Substitutions in a minibinder against an AAA-type ATPase core domain

The target was an ATPase AAA-type core domain-containing protein from Protostomia.

Target sequence: MLVLASNEPEQFDWAVNDRLDEMVQFNLPSLAERRRMTYLYFDTYILKSAERRRPIKIGPFDFEKKCEVLAQRTDGFSGREIAKLLAGCQASAYASEDGTLTEDMIDKKLRDALESHRKKVEWRAEEER

Starting binder sequence: GPRYARVTVTLTLLPDGSVQARVEAEATARADAEELLDRIVDGAMLLVMEKNGDQLTSEQVLSIFEQVEAQAEEIVEEILNR

Here is the predicted structure of the unmutated complex.
């Protein structure tokens, strides 16, 4: 059994292939899926930001609980919309004086995302008429 | 009945530690470009995370995401016959 995902260079001295195949329903992400997506993009854009740019400090809040709130509040969002929300949080943290992501920044980005989503749904409904 | 997209992701680990991702997708029903892109990208990343998430570095995950998004854009264009 080859281990595709190990980050130990000596174990990956040769090319490895893994083919992943599944039928995915054309449904918007469920709450369970949004929980996974929110954590994926929080991890990618925030927790692991130093791998591409500079580290982001996490302010004094429970980010796992905040991710749960984000998943619950984004009913109707696509996963790409959730990715954009978390990328926006990254941008807000980088724009701050000390590179810290605060809960207020996340809340503001959520409000902005909810408004943008509402407008998109309204525009799409008008186009379908 | 339910609409589906079949999504296939092939991950190749290269000797330098980078991961090449190849995405294929087919849709069983019509949808607009944004919906197709959303479902293909979301499906691919959920597959990668479910099967390999604990074993990929963050650099590899970011690289895979960028490759998936770029390829999904091309796939959507092909599906819609633009």
């Amino acid at each position: 059994m080859l281990v595709l995902a190990s980050n130990e260079p000596e174990q990956f001295d040769w090319a490895v292939n893994d083919r992943l195949d599944e039928m995915v329903q054309f449904n918007l992400p469920s709450l369970a899926e949004r929980r996974r997506m929110t954590y994926l993009y929080f991890d990618t854009y925030i927790l692991k930001s130093a791998e591409r740019r500079r580290p982001i400090k996490i302010g004094p809040f429970d980010f796992e609980k905040k991710c749960e709130v984000l998943a619950q509040r984004t009913d109707g969002f696509s996963g790409r919309e959730i990715a954009k929300l978390l990328a926006g949080c990254q941008a807000s943290a980088y724009a701050s004086e000390d590179g810290t992501l605060t809960e207020d920044m996340i809340d503001k980005k959520l409000r902005d995302a909810l408004e943008s989503h509402r407008k998109k749904v309204e525009w799409r409904a008008e186009e379908e008429r | 009945g339910p609409r589906y997209a079949r999504v296939t992701v092939t991950l190749t680990l290269l000797p330098d530690g980078s991961v090449q991702a190849r995405v294929e997708a087919e849709a069983t029903a019509r949808a607009d470009a944004e919906e197709l892109l959303d479902r293909i990208v979301d499906g691919a990343m959920l597959l990668v995370m479910e099967k390999n998430g604990d074993q990929l570095t963050s650099e590899q995950v970011l690289s895979i995401f960028e490759q998936v998004e770029a390829q999904a854009e091309e796939i959507v264009e092909e599906i819609l016959n633009r």

All structures and effects described here were predicted, and none rests on a binding measurement.

1. The starting design, as the current lead, received p.Thr8Arg/p.Gln60Ile. Binder Thr8, in the first strand, lay against target Arg19 and hydrogen-bonded to Asp21; Gln60, in the second helix, had no stable partner. Predicted affinity was lower. The variant could not be placed reliably on the target, leaving the cause unresolved.

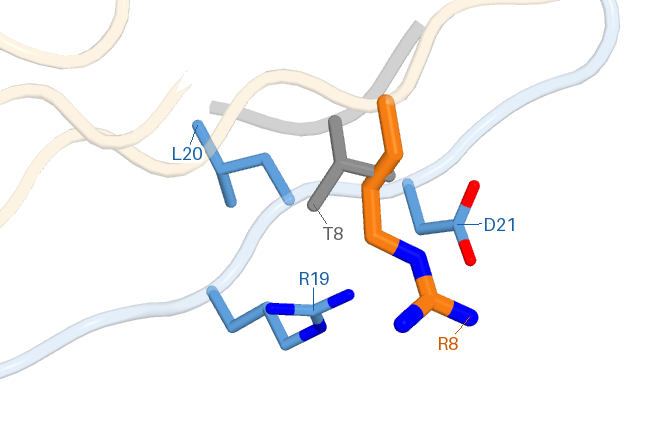
Position of p.Thr8Arg near target Arg19, Leu20 and Asp21, overlaid on the earlier pose, with the old side chain gray, the new one orange and target residues blue. Dashes in these pictures mark polar contacts in a single prediction; some don't hold up in repeat predictions, and the text doesn't count them.

2. The substitutions p.Asp38Leu/p.Leu47Phe altered the first helix, where Asp38 hydrogen-bonded to target Ser78 and formed a salt bridge with Arg80, and Leu47 rested on target Leu20 and Glu22. They were computed to be strongly unfavorable. No dependable binding mode emerged. Leucine cannot make either polar bond, a plausible cost, although the bulkier phenylalanine may have contributed.

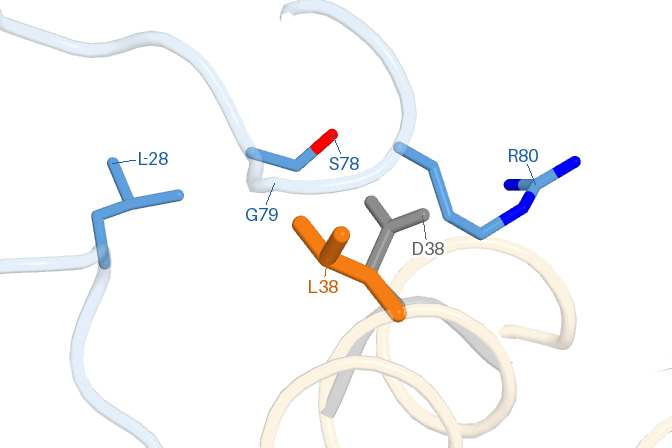
Overlay of p.Asp38Leu on the earlier pose, beside target Leu28, Ser78, Gly79 and Arg80.

3. Next came p.Val7Tyr/p.Thr8Val/p.Gly43Met. Binder Val7 paired through its backbone with target Glu22, Thr8 contacted target Arg19 and Asp21, and Gly43 had no persistent contact. The variant had lower predicted affinity and an uncertain placement. Valine lacks threonine's hydroxyl, and the two enlarged side chains might have caused crowding, but neither explanation could be confirmed.

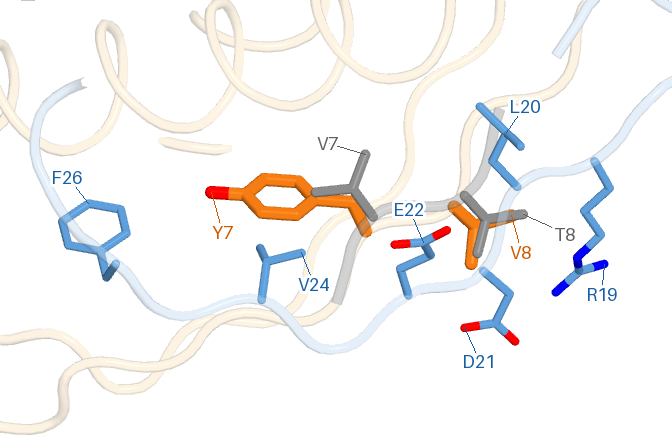
Binder p.Val7Tyr/p.Thr8Val with target Arg19 to Glu22, Val24 and Phe26.

4. In the second helix, p.Ser58Glu/p.Val61Ser replaced residues lying against target Lys48 and Leu40, respectively. Predicted affinity was essentially unchanged, and the current lead stood. Glu58 formed a salt bridge with target Arg52 but approached the like-charged Glu51, while Ser61 gave up the Leu40 contact. Binder Glu66 lost its own bridge to Arg52, so gains and losses may have cancelled.

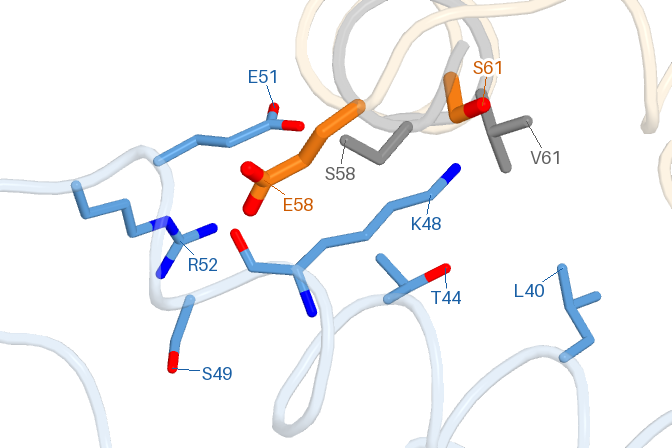
Binder p.Ser58Glu/p.Val61Ser among target Leu40, Thr44, Lys48, Glu51 and Arg52.

5. This round tested p.Arg6Glu/p.Leu47Met. Binder Arg6 was salt-bridged to target Asp21 and touched Met23; Leu47 met target Leu20 and Glu22. The pair was computed to be neutral and was not retained. Glu6 only grazed Met23, and Met47 found no steady partner. The bridge was apparently dispensable, or was offset by new contacts such as that of binder Leu11 with target Trp14.

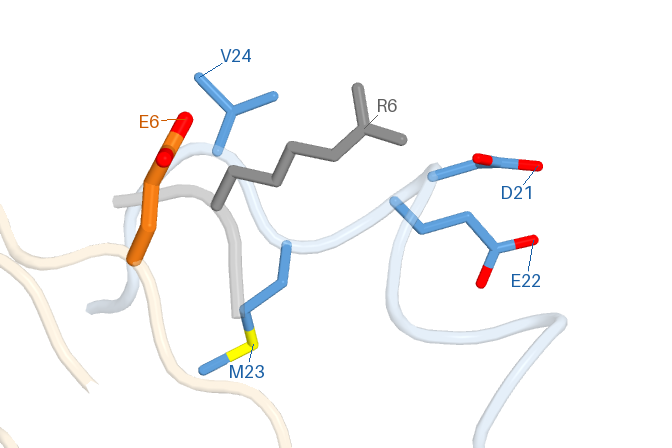
Binder p.Arg6Glu opposite target Asp21 to Val24.

6. With p.Val7Ile/p.Thr8Arg, the first strand changed where Val7 paired with the backbone of target Glu22 and Thr8 met target Arg19 and Asp21. Predicted affinity was higher, and this variant became the current lead. Ile7 reached the hydrophobic target Val24, and Arg8 formed a salt bridge with Asp21 despite lying near the positive Arg19. Either could have helped; since Arg8 also appeared in round 1, its effect seemed to depend on the accompanying substitution.

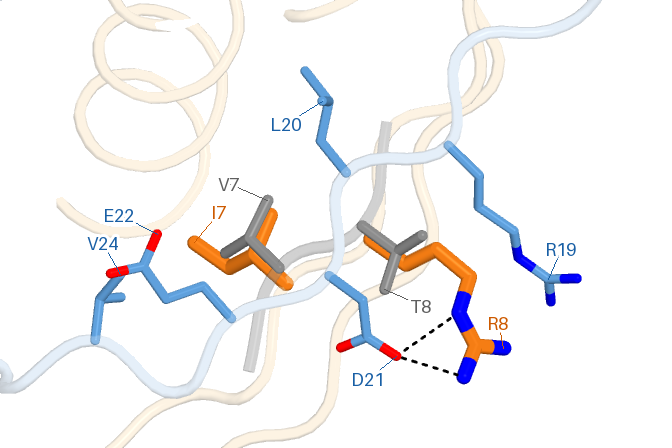
Binder p.Val7Ile/p.Thr8Arg alongside target Arg19 to Glu22 and Val24.

7. The set p.Pro15Phe/p.Asp32Asn/p.Leu36Arg replaced a loop proline with no regular target contact, an aspartate bridged to target Arg124, and a leucine resting on target Phe26. It was computed to be unfavorable. Phe15 reached target Gln11, Phe12 and Asp13, but Asn32 lost the bridge and Arg36 left Phe26. Those losses, with looser packing of binder Asp42, probably outweighed the gain.

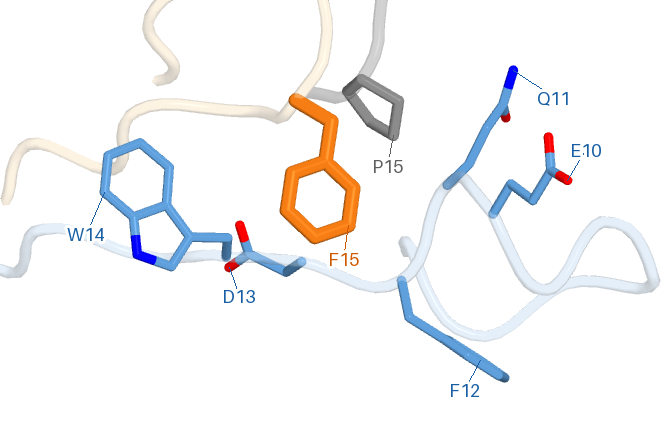
Binder p.Pro15Phe next to target Glu10 to Trp14.

8. Two loop residues were exchanged in p.Arg3Glu/p.Asn52Leu. Binder Arg3 lay on target Phe26 and paired with its backbone, while Asn52 hydrogen-bonded to target Asp18. Predicted affinity fell. Leu52 gained contact with target Trp14 but could not bond to Asp18, and Glu3 merely brushed Gln25 and Phe26. Either lost hydrogen bond could have mattered.

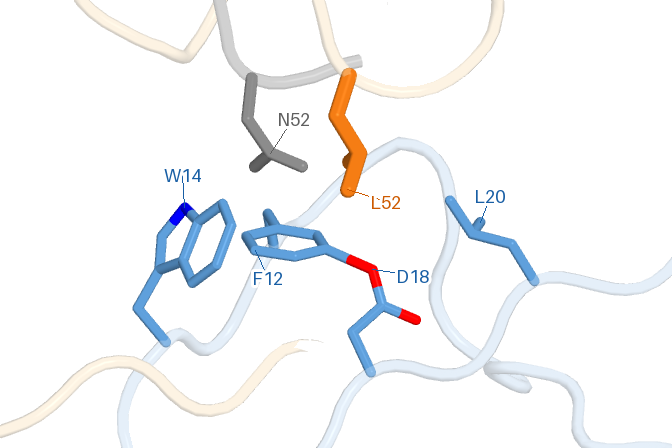
Binder p.Asn52Leu with target Phe12, Trp14, Asp18 and Leu20.

9. In p.Asn52Tyr/p.Phe65Met, the residues replaced were the asparagine bonded to target Asp18 and a second-helix phenylalanine against target Tyr41. The combination was computed to be favorable and became the current lead. Tyr52 kept a hydrogen bond to Asp18 while also resting on Trp14, and Met65 preserved the Tyr41 contact. A ring bearing a hydroxyl plausibly suited this mixed aromatic and acidic site, although its effect was not isolated.

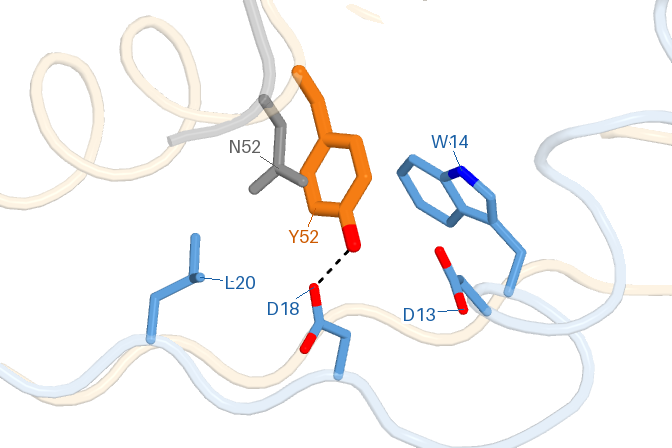
Binder p.Asn52Tyr beside target Asp13, Trp14, Asp18 and Leu20.

10. The following round introduced p.Ala21Val/p.Leu47Met/p.Gly53Pro. Only binder Leu47 had consistently touched the target, at Leu20 and Glu22. Predicted affinity rose, and all three were carried into the current lead. Met47 spanned target Leu20, Asp21 and Glu22, whereas Val21 and Pro53 made no lasting target contact. Met47 had brought no net gain in round 5, so the contacts explained little. Valine's strand preference and proline's rigidity may have steadied the binder.

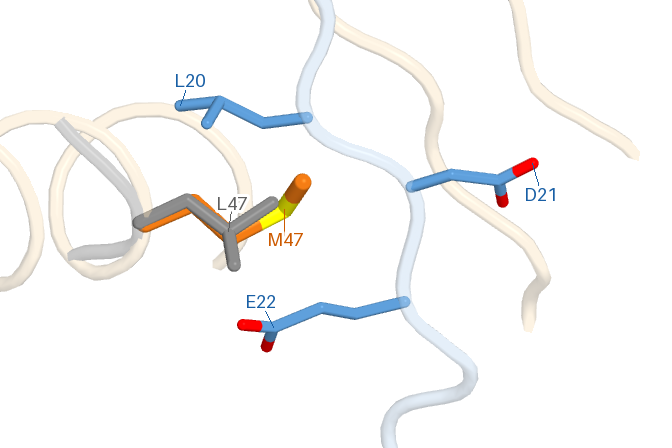
Binder p.Leu47Met with target Leu20, Asp21 and Glu22.

11. The adjacent substitutions p.Leu36Asp/p.Leu37Gly replaced first-helix leucines that lay against target Phe26 and Arg80, respectively. The result was lower predicted affinity. Asp36 still touched Phe26, but Gly37 lost Arg80, and binder Asp32 and Glu34 lost bridges to target Arg124 and Arg80. Aspartate is a poor match for an aromatic face, and glycine may have loosened the helix.

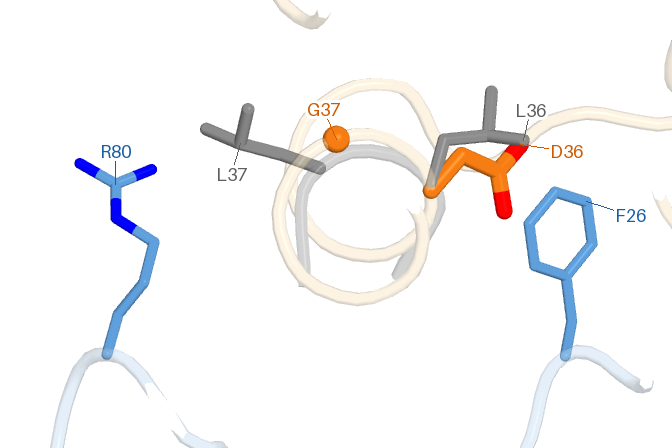
Binder p.Leu36Asp/p.Leu37Gly near target Phe26 and Arg80.

12. Three sites changed in p.Tyr4Ala/p.Tyr52Trp/p.Glu59Gln. Binder Tyr4 covered target Met23 and hydrogen-bonded to Gln25, Tyr52 engaged target Trp14 and Asp18, and Glu59 skimmed target Glu51 and Arg52. Together they were computed to be unfavorable. Ala4 retained only marginal contact, and Trp52 reached target Leu20 but lost the Asp18 hydrogen bond. These losses probably outweighed a new bond from the Gln59 backbone to Glu51.

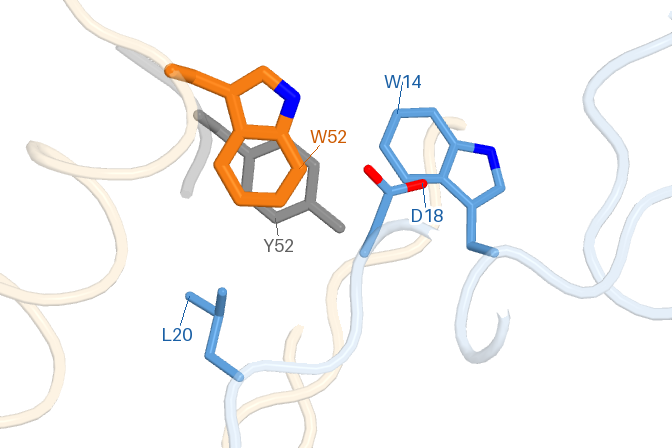
Binder p.Tyr52Trp with target Trp14, Asp18 and Leu20.

13. The pair p.Ala27Arg/p.Arg39Trp altered two neighbors of target Phe26; binder Arg39 also touched target Val24 and hydrogen-bonded to the Asn27 backbone. Predicted affinity was lower. Trp39 stayed on Phe26 and bonded to the target Gln25 backbone instead, but Arg27, Ala5 and Leu36 of the binder no longer packed against Phe26. The larger residues may have disrupted this cluster.

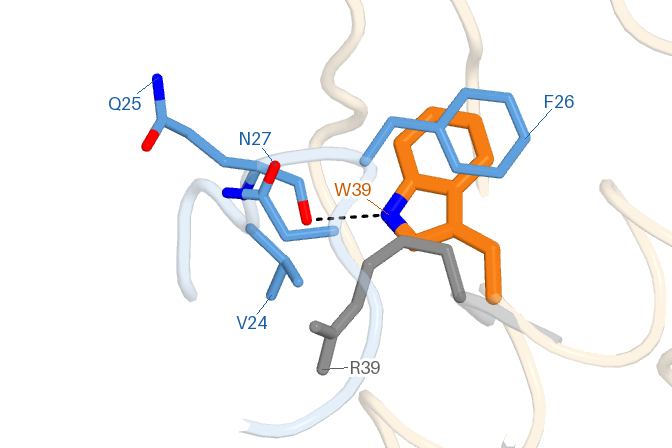
Binder p.Arg39Trp beside target Val24 to Asn27.

14. In the first strand, p.Tyr4Phe/p.Leu13Ala replaced the tyrosine on target Met23 and Gln25 and a leucine that touched target Phe12 and Trp14 and paired with Val16. Predicted affinity scarcely moved, and the current lead was kept. Phe4 lay across Met23 to Gln25 without the hydrogen bond, and Ala13 retained only Trp14. The ring at position 4 thus seemed more useful than its hydroxyl, though a new bridge from binder Lys51 to target Asp18 may have compensated.

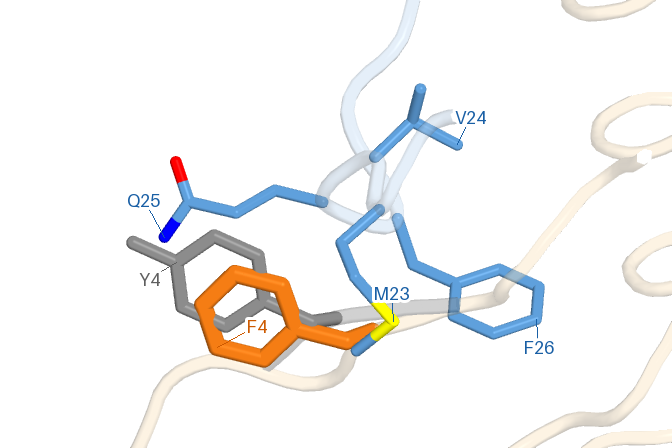
Binder p.Tyr4Phe against target Met23 to Phe26.

15. The substitutions were p.Ala5Tyr/p.Ile7Val/p.Glu69Trp. Binder Ala5 and Ile7 paired with the target strand and touched Phe26 and Val24, respectively; Glu69 formed a salt bridge with target Arg80. This set was computed to be strongly unfavorable. Backbone pairing survived and Tyr5 still met Phe26, but Val7 lost Val24, and Trp69 lay on target Arg80 and Ala83 without a complementary charge. Both losses were plausible causes, as was crowding by tyrosine.

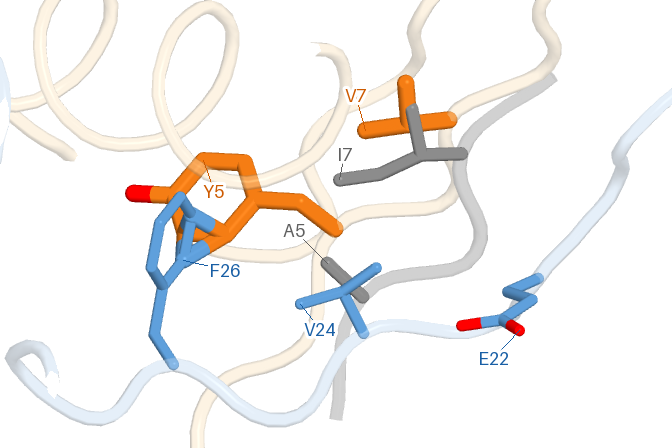
Binder p.Ala5Tyr/p.Ile7Val with target Glu22, Val24 and Phe26.

16. In p.Leu37Lys/p.Asp38Glu/p.Leu46Met, the first helix changed at Leu37, against target Arg80; at Asp38, touching target Ser78 and bridged to Arg80; and at Leu46, against target Glu33 and Met37. Predicted affinity was much lower. Lys37 brought positive charge near Arg80, and Glu38 bridged to target Lys120 instead, while Met46 kept its packing and added target Arg36. Poorer charge pairing at Arg80 was the likeliest explanation.

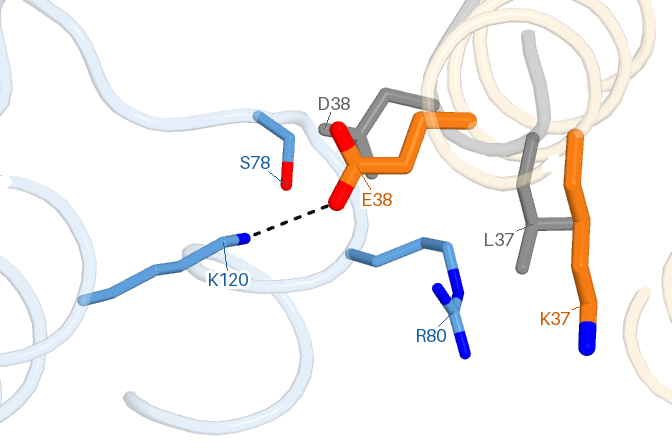
Binder p.Leu37Lys/p.Asp38Glu near target Ser78, Arg80 and Lys120.

The best design came from round 10 and carried p.Val7Ile/p.Thr8Arg/p.Ala21Val/p.Leu47Met/p.Asn52Tyr/p.Gly53Pro/p.Phe65Met. Its interface was modelled with confidence, and its predicted affinity was far above that of the starting design.

Final binder sequence: GPRYARIRVTLTLLPDGSVQVRVEAEATARADAEELLDRIVDGAMLMVMEKYPDQLTSEQVLSIMEQVEAQAEEIVEEILNR

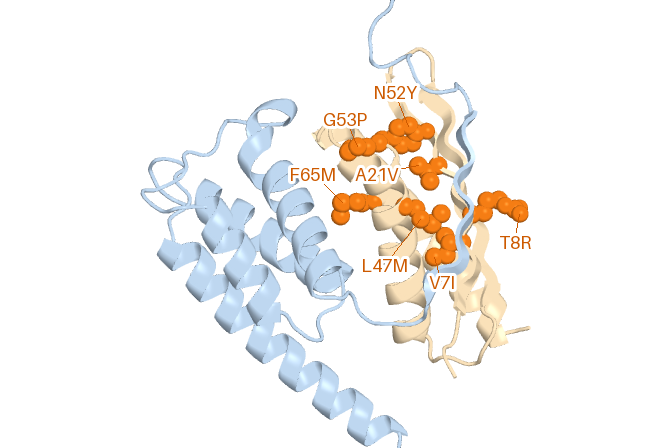
The final complex, with the target pale blue, the binder pale orange and side chains differing from the start as orange spheres.

Although no substitution was tested alone, the predictions favored a binder strand, residues 3 to 13, paired by backbone hydrogen bonds with target Val16 to Phe26. Preferred side chains were an aromatic ring at binder position 4, isoleucine at 7 against target Val24, and small Ala5 and Ala27 joining Leu36 and Arg39 around target Phe26. Tyrosine at binder position 52 served both target Trp14 and Asp18, and nonpolar residues at 46, 61, 62 and 65 covered the target helix from Met37 to Tyr45. Acidic binder residues at 32, 34, 38 and 69 faced target Arg80, Lys120 and Arg124, with Asp42 bonded to the backbone of Gly79 and Arg80. The predictions disfavored variants that removed or lengthened Asp38, neutralized Glu69, placed positive charge beside target Arg80, or introduced bulky or charged replacements around target Phe26.